The target was a PqqD family protein from Neptunomonas.

Target sequence: MKHYQTAIKLDDFLVAEFDYSVILHHVFSDKVLLVSSSVLSALQKLEQNVLYSVDQLTSLLNDSSDGQVDAVIKTMISEGLLK

Starting antibody Fv, numbered sequentially along each of its heavy and light chains: VH: EVQLQESGPSLVKPSQTLSLTCSVTGDSITSRAGSWIRKFPGNKLEYMGYILYGGGTNYHPSLKSRISITRDTSKNQYYLQLNSVTTEDTATYYCARLGNLYWGQGTSVTVSS VL: DIVLTQSPATLSVTPGDSVSLSCRASQSVDDDLHWYQQKSHESPRLLIKYASTLISGIPSRFSGSGSGTDFTLSINSVETEDFGMYFCQQDYNNPRTFGGGTKLEIK

All structures and binding outcomes described here were computational predictions, not measurements.

The first trial put glycine in place of heavy Tyr53 and tyrosine in place of light Asp32. Tyr53, in CDR-H2, had packed against the target's Leu10, Val15 and Gln44, while Asp32, in CDR-L1, had formed a salt bridge with target Lys9. The modelled interaction got weaker, and the starting design remained the baseline. The variant had no reliable pose. Losing either the large nonpolar side chain or the charge pair could have been responsible.

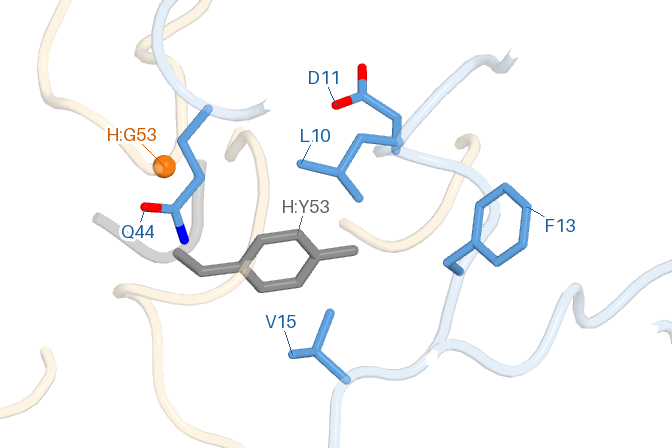
Glycine in place of heavy Tyr53 near target Leu10, Val15 and Gln44, with the old side chain gray, the new residue orange and target residues blue. These views use one predicted model apiece and draw its polar contacts as dashes; only those that persist from model to model count as bonds in the text.

Trial 2 placed glycine at heavy Asn100 and glutamine at light Asn93. The former had made no consistent contact from CDR-H3, and the latter had hydrogen-bonded to and packed against target Asn49 from CDR-L3. The pair was predicted to be neutral and was not kept. Gly100 also stayed clear of the target, and Gln93 only grazed target Gln48, suggesting that the bond to Asn49 contributed little.

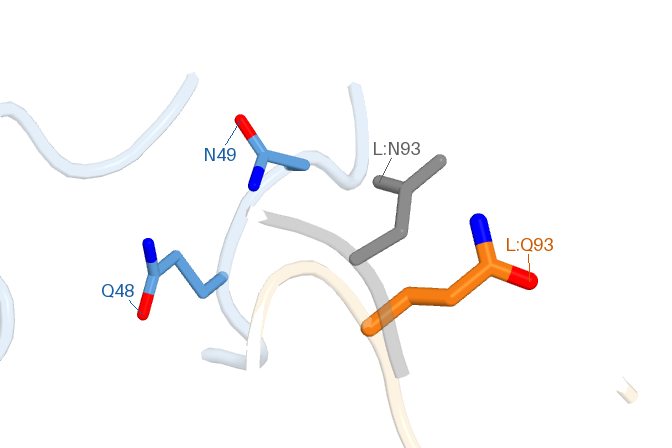
Glutamine in place of light Asn93, beside target Gln48 and Asn49.

In trial 3, asparagine replaced heavy Ser31 in CDR-H1 and arginine replaced heavy Gly99 in CDR-H3. Both original residues had made backbone-to-backbone hydrogen bonds, Ser31 with target Val15 and Gly99 with target Asp11. The variant was a poorer predicted binder and was dropped. Its placement was uncertain, but a loop lying against the target's backbone may have had little room for arginine.

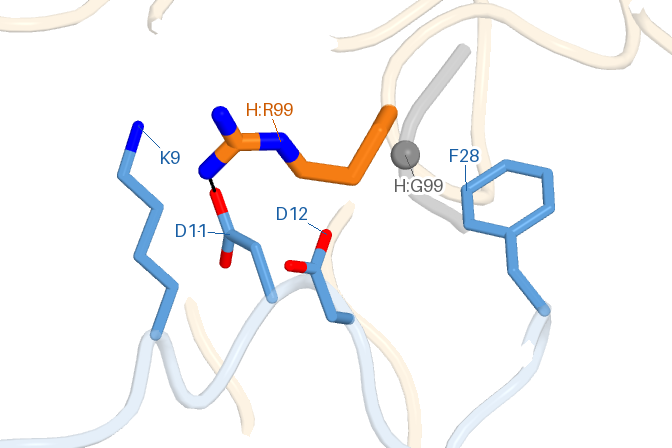
Arginine in place of heavy Gly99, with target Lys9, Asp11, Asp12 and Phe28.

Trial 4 introduced arginine in place of heavy Ser31 and phenylalanine in place of heavy Tyr53, the residues that met the backbone of target Val15 and the surface of Leu10, Val15 and Gln44, respectively. These changes were computed to be favorable, and the variant became the baseline. Arg31 kept the backbone bond and added packing against Val15, while Phe53 still covered Leu10 and Val15. Fuller burial of this nonpolar patch was a plausible cause, though neither change was tested alone.

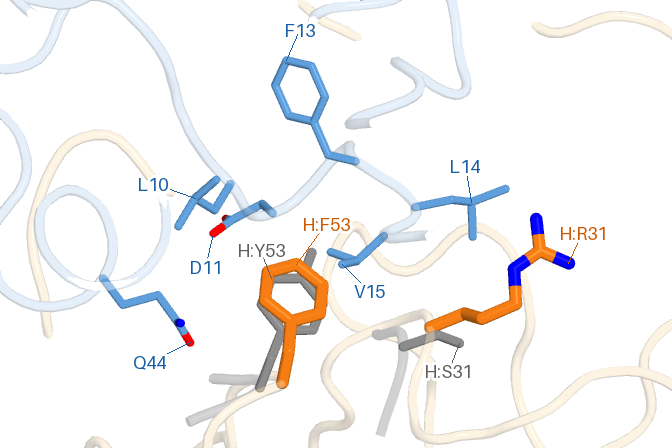
Arginine in place of heavy Ser31 and phenylalanine in place of heavy Tyr53, around target Leu10, Leu14, Val15 and Gln44.

Trial 5 returned tyrosine to heavy position 53, where phenylalanine had packed on target Leu10 and Val15, and put histidine in place of light Tyr92. That CDR-L3 residue had bonded through its backbone to target Gln48 and Asn49 and rested against Asn49. Predicted binding was essentially unchanged, so the baseline stood. Tyr53 touched Leu10, Val15, Leu40 and Gln44, and His92 retained only the bond to Gln48. Either ring seemed acceptable at heavy 53 here, unless a gain and a loss had cancelled.

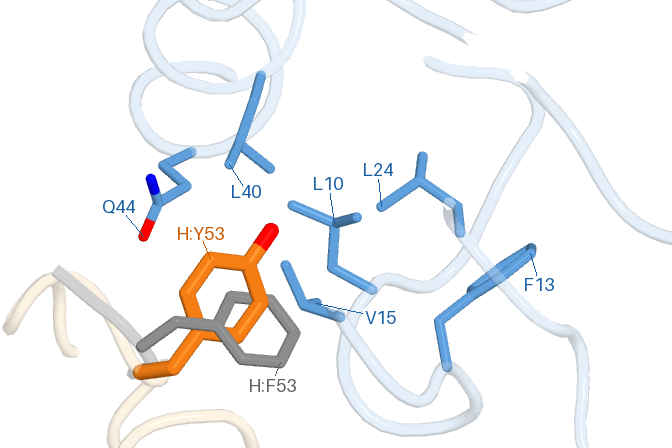
Tyrosine in place of heavy Phe53, among target Leu10, Val15, Leu40 and Gln44.

Two heavy-chain glycines were changed in trial 6, Gly54 to isoleucine and Gly99 to glutamate. The backbone of Gly54 had hydrogen-bonded to target Gln44, and Gly99 in this baseline had lightly touched target Asp11, Asp12 and Phe28. The combination was predicted to be strongly deleterious and was discarded. No dependable pose emerged. Glutamate may have been repelled by the aspartates, and a branched side chain may have strained the CDR-H2 turn.

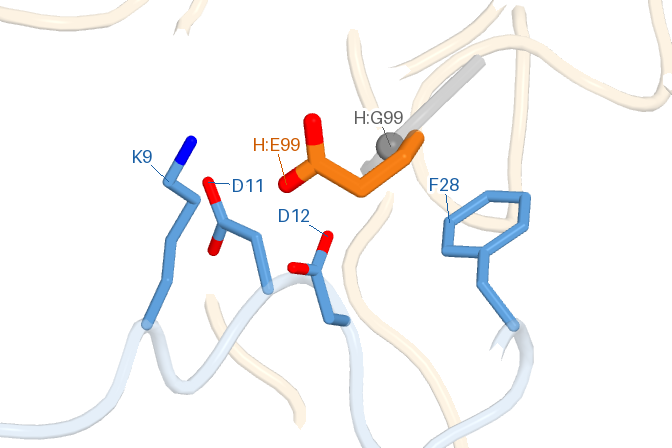
Glutamate in place of heavy Gly99, with target Lys9, Asp11, Asp12 and Phe28.

Trial 7 put leucine in place of light Tyr92, which had contacted target Gln48 and Asn49, and lysine in place of light Arg96, which had formed a salt bridge with target Asp11. This was predicted to diminish binding, and neither change was retained. Both new residues made only marginal contact with those partners. Lysine preserved the charge but not the salt bridge, so arginine's reach and broad hydrogen-bonding group may have mattered, as may the bonds lost at position 92.

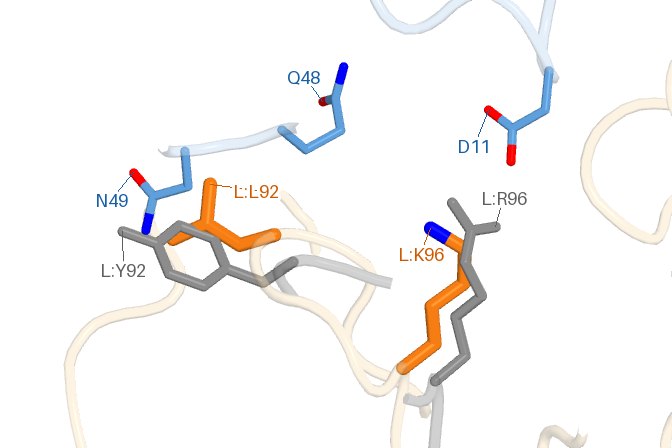
Leucine in place of light Tyr92 and lysine in place of light Arg96, near target Asp11, Gln48 and Asn49.

For trial 8, asparagine took the place of heavy Gly56 in CDR-H2 and isoleucine that of light Asn94 in CDR-L3. Neither original residue had touched the target consistently. The modelled interaction got stronger, and both changes entered the baseline. Asn56 packed against target Gln44 and Ile94 against target Gln48. The pair probably helped by extending the interface without giving up an existing side-chain contact.

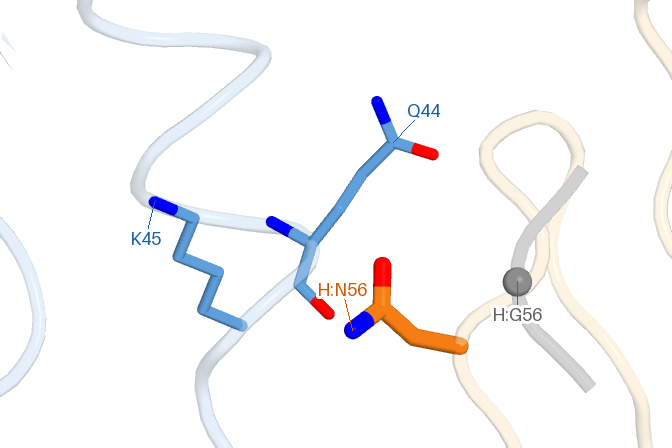
Asparagine in place of heavy Gly56, beside target Gln44 and Lys45.

Trial 9 placed asparagine at heavy Arg31 and glutamine at heavy Phe53. In the updated baseline, Arg31 had packed on target Val15 and Glu17 and formed a salt bridge with the latter, while Phe53 had contacted target Leu10, Val15, Leu40 and Gln44. The result was a much poorer predicted binder, which was set aside. Both new residues touched Val15, and Gln53 hydrogen-bonded to the backbone of target Leu10 and Phe13. These polar bonds apparently did not repay the loss of nonpolar packing and the salt bridge.

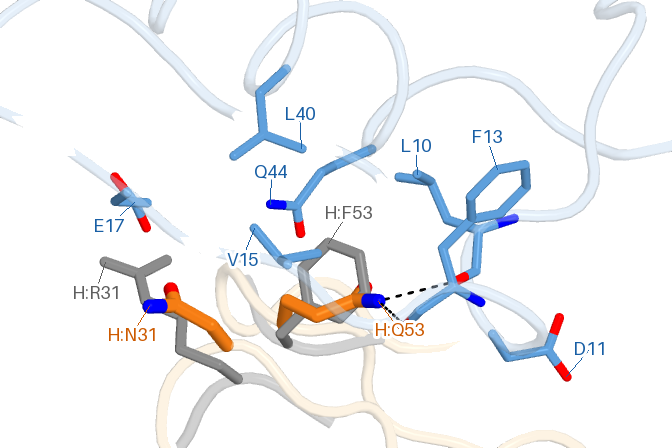
Asparagine in place of heavy Arg31 and glutamine in place of heavy Phe53, with target Leu10, Phe13, Val15 and Glu17.

Trial 10 restored serine in place of heavy Arg31, the partner of target Val15 and Glu17, and put valine in place of light Tyr50. This CDR-L2 tyrosine had hydrogen-bonded to target Asp12 and His26 and packed against His26 and Phe28. The changes were computed to be highly unfavorable and were rejected. The complex could not be modelled with confidence. Since serine had been compatible with the starting pose, suspicion fell more on valine, which lacked both the ring and the hydroxyl.

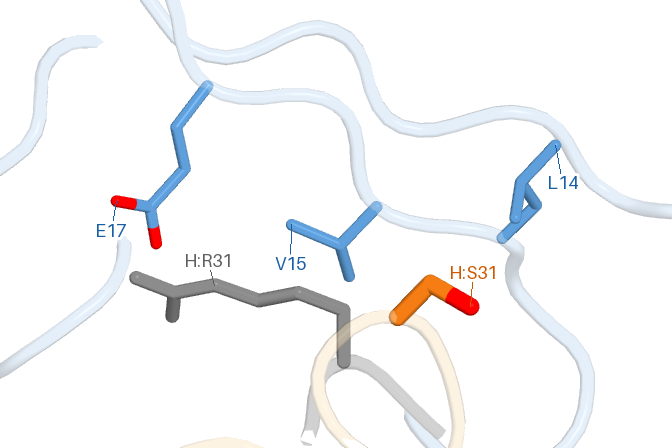
Serine in place of heavy Arg31, near target Leu14, Val15 and Glu17.

In trial 11, lysine replaced heavy Phe53 at the target's Leu10, Val15, Leu40 and Gln44, and valine replaced light Ile94, which had rested on target Gln48. The modelled interaction became much weaker, leaving the baseline as it was. With no trustworthy pose, the cause could only be inferred. Burying a charge on a mostly nonpolar patch seemed costlier than shortening isoleucine by a carbon.

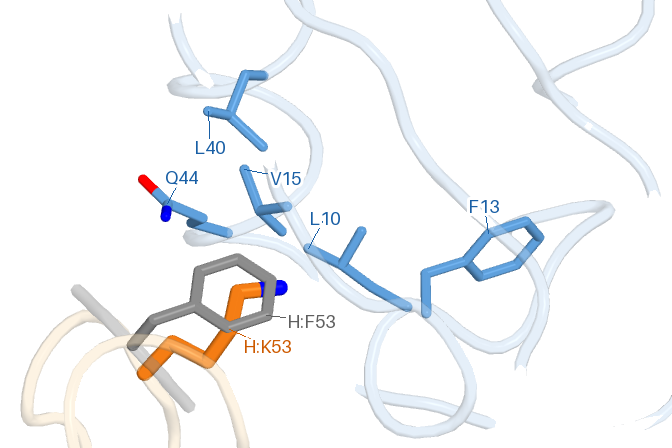
Lysine in place of heavy Phe53, among target Leu10, Val15, Leu40 and Gln44.

Trial 12 combined arginine in place of heavy Leu98 with glutamine in place of light Asn93. Leu98 had packed on target Leu14 from CDR-H3, and Asn93 had bonded to target Asn49. The pair was predicted to diminish binding sharply and was not adopted. Arg98 formed salt bridges with target Asp11 and Asp12 and touched Phe28, but no longer packed on Leu14, while Gln93 only brushed Asn49. Heavy Gly99 lost its backbone bond to Asp11, and heavy Arg31 its salt bridge to Glu17. Gln93 had been tolerated in trial 2, so arginine was the likelier cause, its new charge pairs apparently coming at the expense of the surrounding fit.

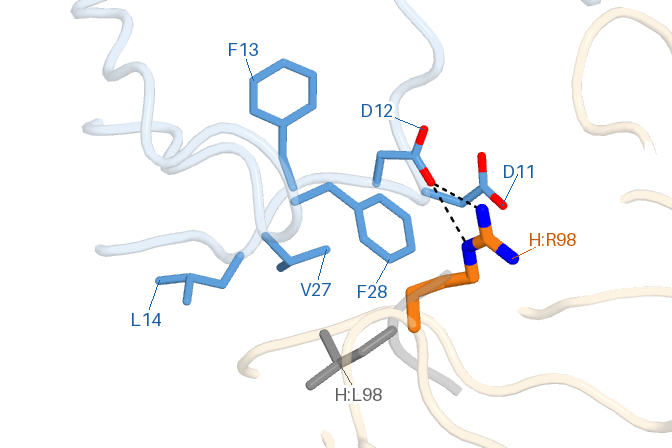
Arginine in place of heavy Leu98, with target Asp11, Asp12, Leu14 and Phe28.

Trial 13 put tyrosine in place of heavy Phe53, on the patch around target Leu10 and Val15, and leucine in place of light Ile94, next to target Gln48. The outcome was predicted to be strongly deleterious, and the baseline was kept. Tyr53 hydrogen-bonded to the backbone of target Leu10 and Phe13 but no longer packed on Leu40 or Gln44, and Leu94 had no lasting contact. The bond from light Arg96 to Gln48 and the salt bridge from heavy Arg31 to Glu17 also disappeared. Tyrosine had appeared harmless in trial 5, so leucine or the altered background may have been responsible, although the contacts did not fully explain so large an effect.

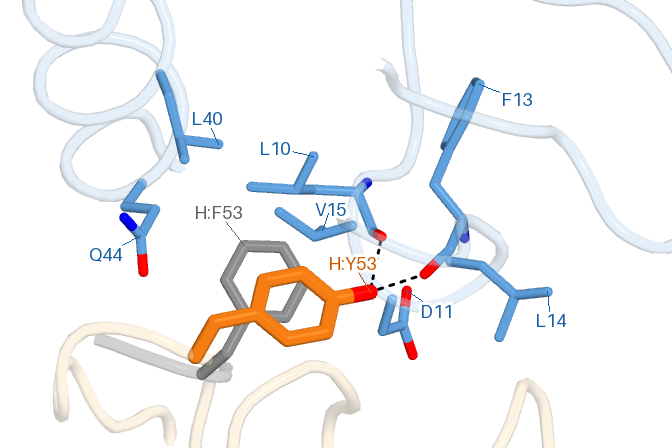
Tyrosine in place of heavy Phe53, with target Leu10, Phe13, Val15, Leu40 and Gln44.

Trial 14 placed glutamine at both heavy Phe53 and light Arg96. Phe53 had covered the target's Leu10 and Val15 patch, and Arg96 had paired with target Asp11 and hydrogen-bonded to Gln48. The variant was a far poorer predicted binder and was abandoned. Its pose was unresolved. Making the patch contact polar and removing the charge opposite Asp11 could each have contributed, consistent with trials 9 and 7.

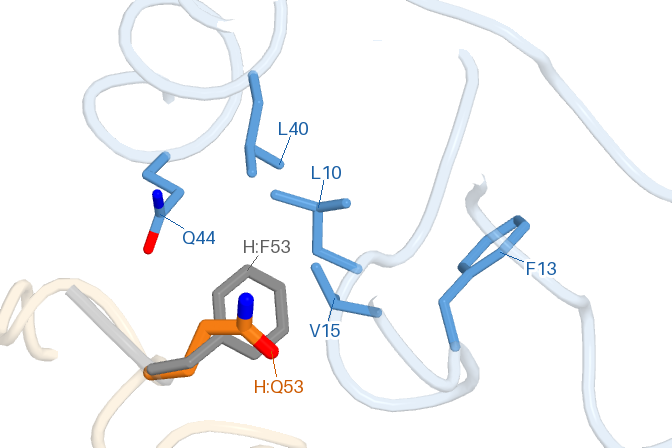
Glutamine in place of heavy Phe53, laid onto the baseline's pose near target Leu10, Val15, Leu40 and Gln44.

In trial 15, serine replaced heavy Arg32, which had packed on target Leu14, and methionine replaced heavy Phe53, which had met target Leu10, Val15, Leu40 and Gln44. The changes were predicted to boost binding substantially and were carried into the baseline. Met53 packed on Leu10, Val15 and Gln44, while Ser32 only skimmed target Phe13 and Leu14. Heavy Arg31 now lay against Leu14 and bonded to the backbone of Val15, giving up its salt bridge with Glu17. A smaller neighbor and a flexible nonpolar side chain may together have let CDR-H1 settle against the target's strand, but their shares could not be separated.

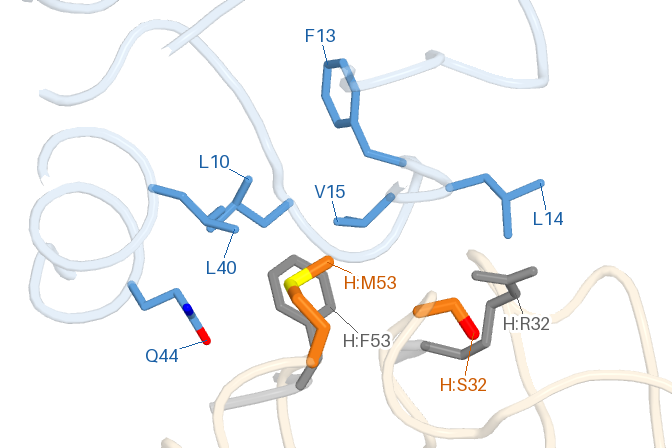
Serine in place of heavy Arg32 and methionine in place of heavy Phe53, around target Leu10, Phe13, Leu14, Val15 and Gln44.

Trial 16 put proline in place of heavy Arg31, which had engaged target Leu14 and the Val15 backbone, and serine in place of heavy Gly54, whose backbone had bonded to target Gln44. This was computed to be unfavorable and was not kept. Pro31 packed on Leu14 and Val15 and retained the backbone-to-backbone bond, but lacked arginine's side-chain bond. Ser54 added contacts with Gln44, while heavy Leu52 and Asn56 stopped packing on that residue. The missing bond or the rearranged CDR-H2 may have outweighed the additions.

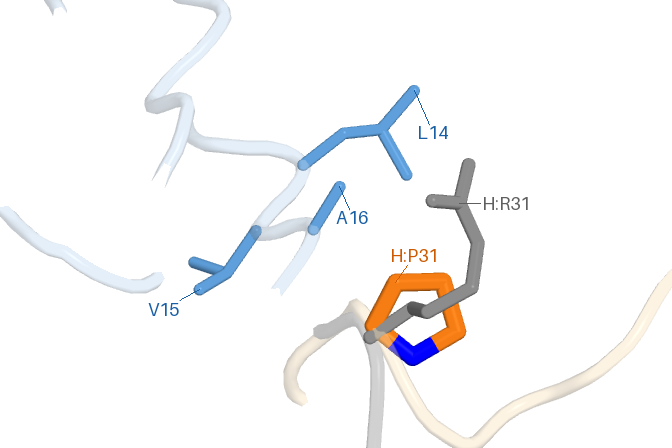
Proline in place of heavy Arg31, beside target Leu14, Val15 and Ala16.

Trial 17 tested leucine in place of heavy Met53, on target Leu10, Val15 and Gln44, with glutamate in place of light Asp91. From CDR-L3, Asp91 had formed a salt bridge with target Lys9 and a backbone bond to Gln48, while lying near the like charges of Asp11 and Asp12. The modelled interaction held about steady, and the baseline was retained. Leu53 packed on Val15 and Gln44, and Glu91 kept both the salt bridge and the acidic neighbors. Each change preserved the local chemistry, which probably explained the tolerance.

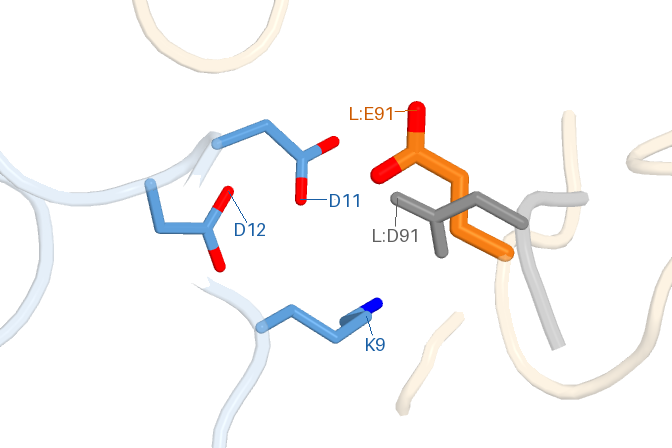
Glutamate in place of light Asp91, with target Lys9, Asp11 and Asp12.

Trial 18 placed glycine at heavy Ser32, which had lightly touched target Phe13 and Leu14, and lysine at heavy Asn56, which had packed on target Gln44. The pair was predicted to be neutral and was not adopted. Gly32 grazed Phe13 and Lys56 still packed on Gln44, although heavy Leu98 lost contact with target Phe13 and Val27. Neither position seemed to depend on its particular polar group.

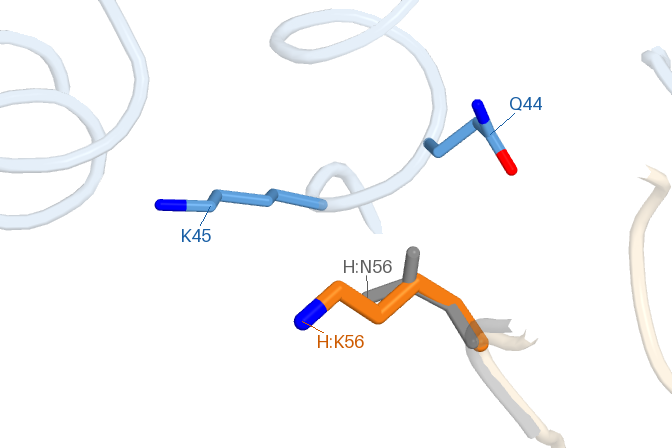
Lysine in place of heavy Asn56, beside target Gln44 and Lys45.

The best design was that of trial 15, a far better predicted binder than the start, with a confidently modelled interface. It carried heavy Arg31, Ser32, Met53 and Asn56 and light Ile94.

Final sequence: VH: EVQLQESGPSLVKPSQTLSLTCSVTGDSITRSAGSWIRKFPGNKLEYMGYILMGGNTNYHPSLKSRISITRDTSKNQYYLQLNSVTTEDTATYYCARLGNLYWGQGTSVTVSS VL: DIVLTQSPATLSVTPGDSVSLSCRASQSVDDDLHWYQQKSHESPRLLIKYASTLISGIPSRFSGSGSGTDFTLSINSVETEDFGMYFCQQDYNIPRTFGGGTKLEIK

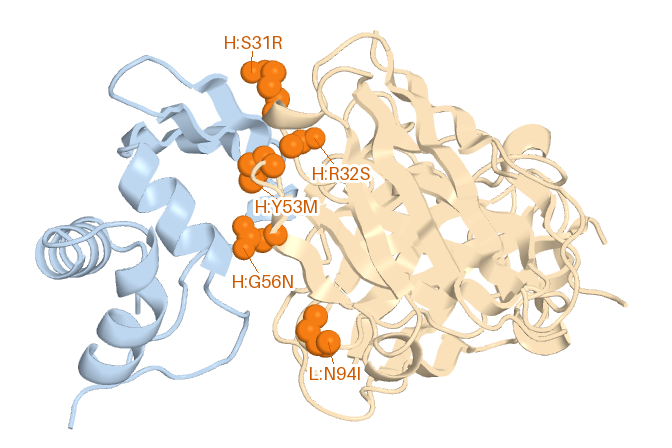
The whole final complex, with the target pale blue, the binder pale orange and side chains that differ from the start as orange spheres.

Although every change was tested in a pair, the predictions favored a consistent arrangement. The target's Leu10, Val15 and Gln44 were best met by a sizeable nonpolar side chain at heavy 53, such as methionine or leucine, flanked by heavy Leu52 and Gly54 and a side chain at heavy 56 that reached Gln44. The strand from Phe13 to Val15 was served by heavy Arg31 beside a small residue at heavy 32, and by heavy Leu98. Around the charged target residues, the favored design kept light Asp32 and an acid at light 91 for Lys9, light Arg96 for Asp11, and light Lys49 and Tyr50 for Asp12, with Tyr50 also covering His26 and Phe28. Isoleucine was preferred at light 94, though it had no steady contact in the final model.

The predictions disfavored variants with glycine, glutamine or lysine at heavy 53, larger residues at heavy Gly54 or Gly99, or replacements for light Tyr50 or Arg96. They also argued against trading the nonpolar packing at heavy 53 or 98 for new hydrogen bonds or salt bridges.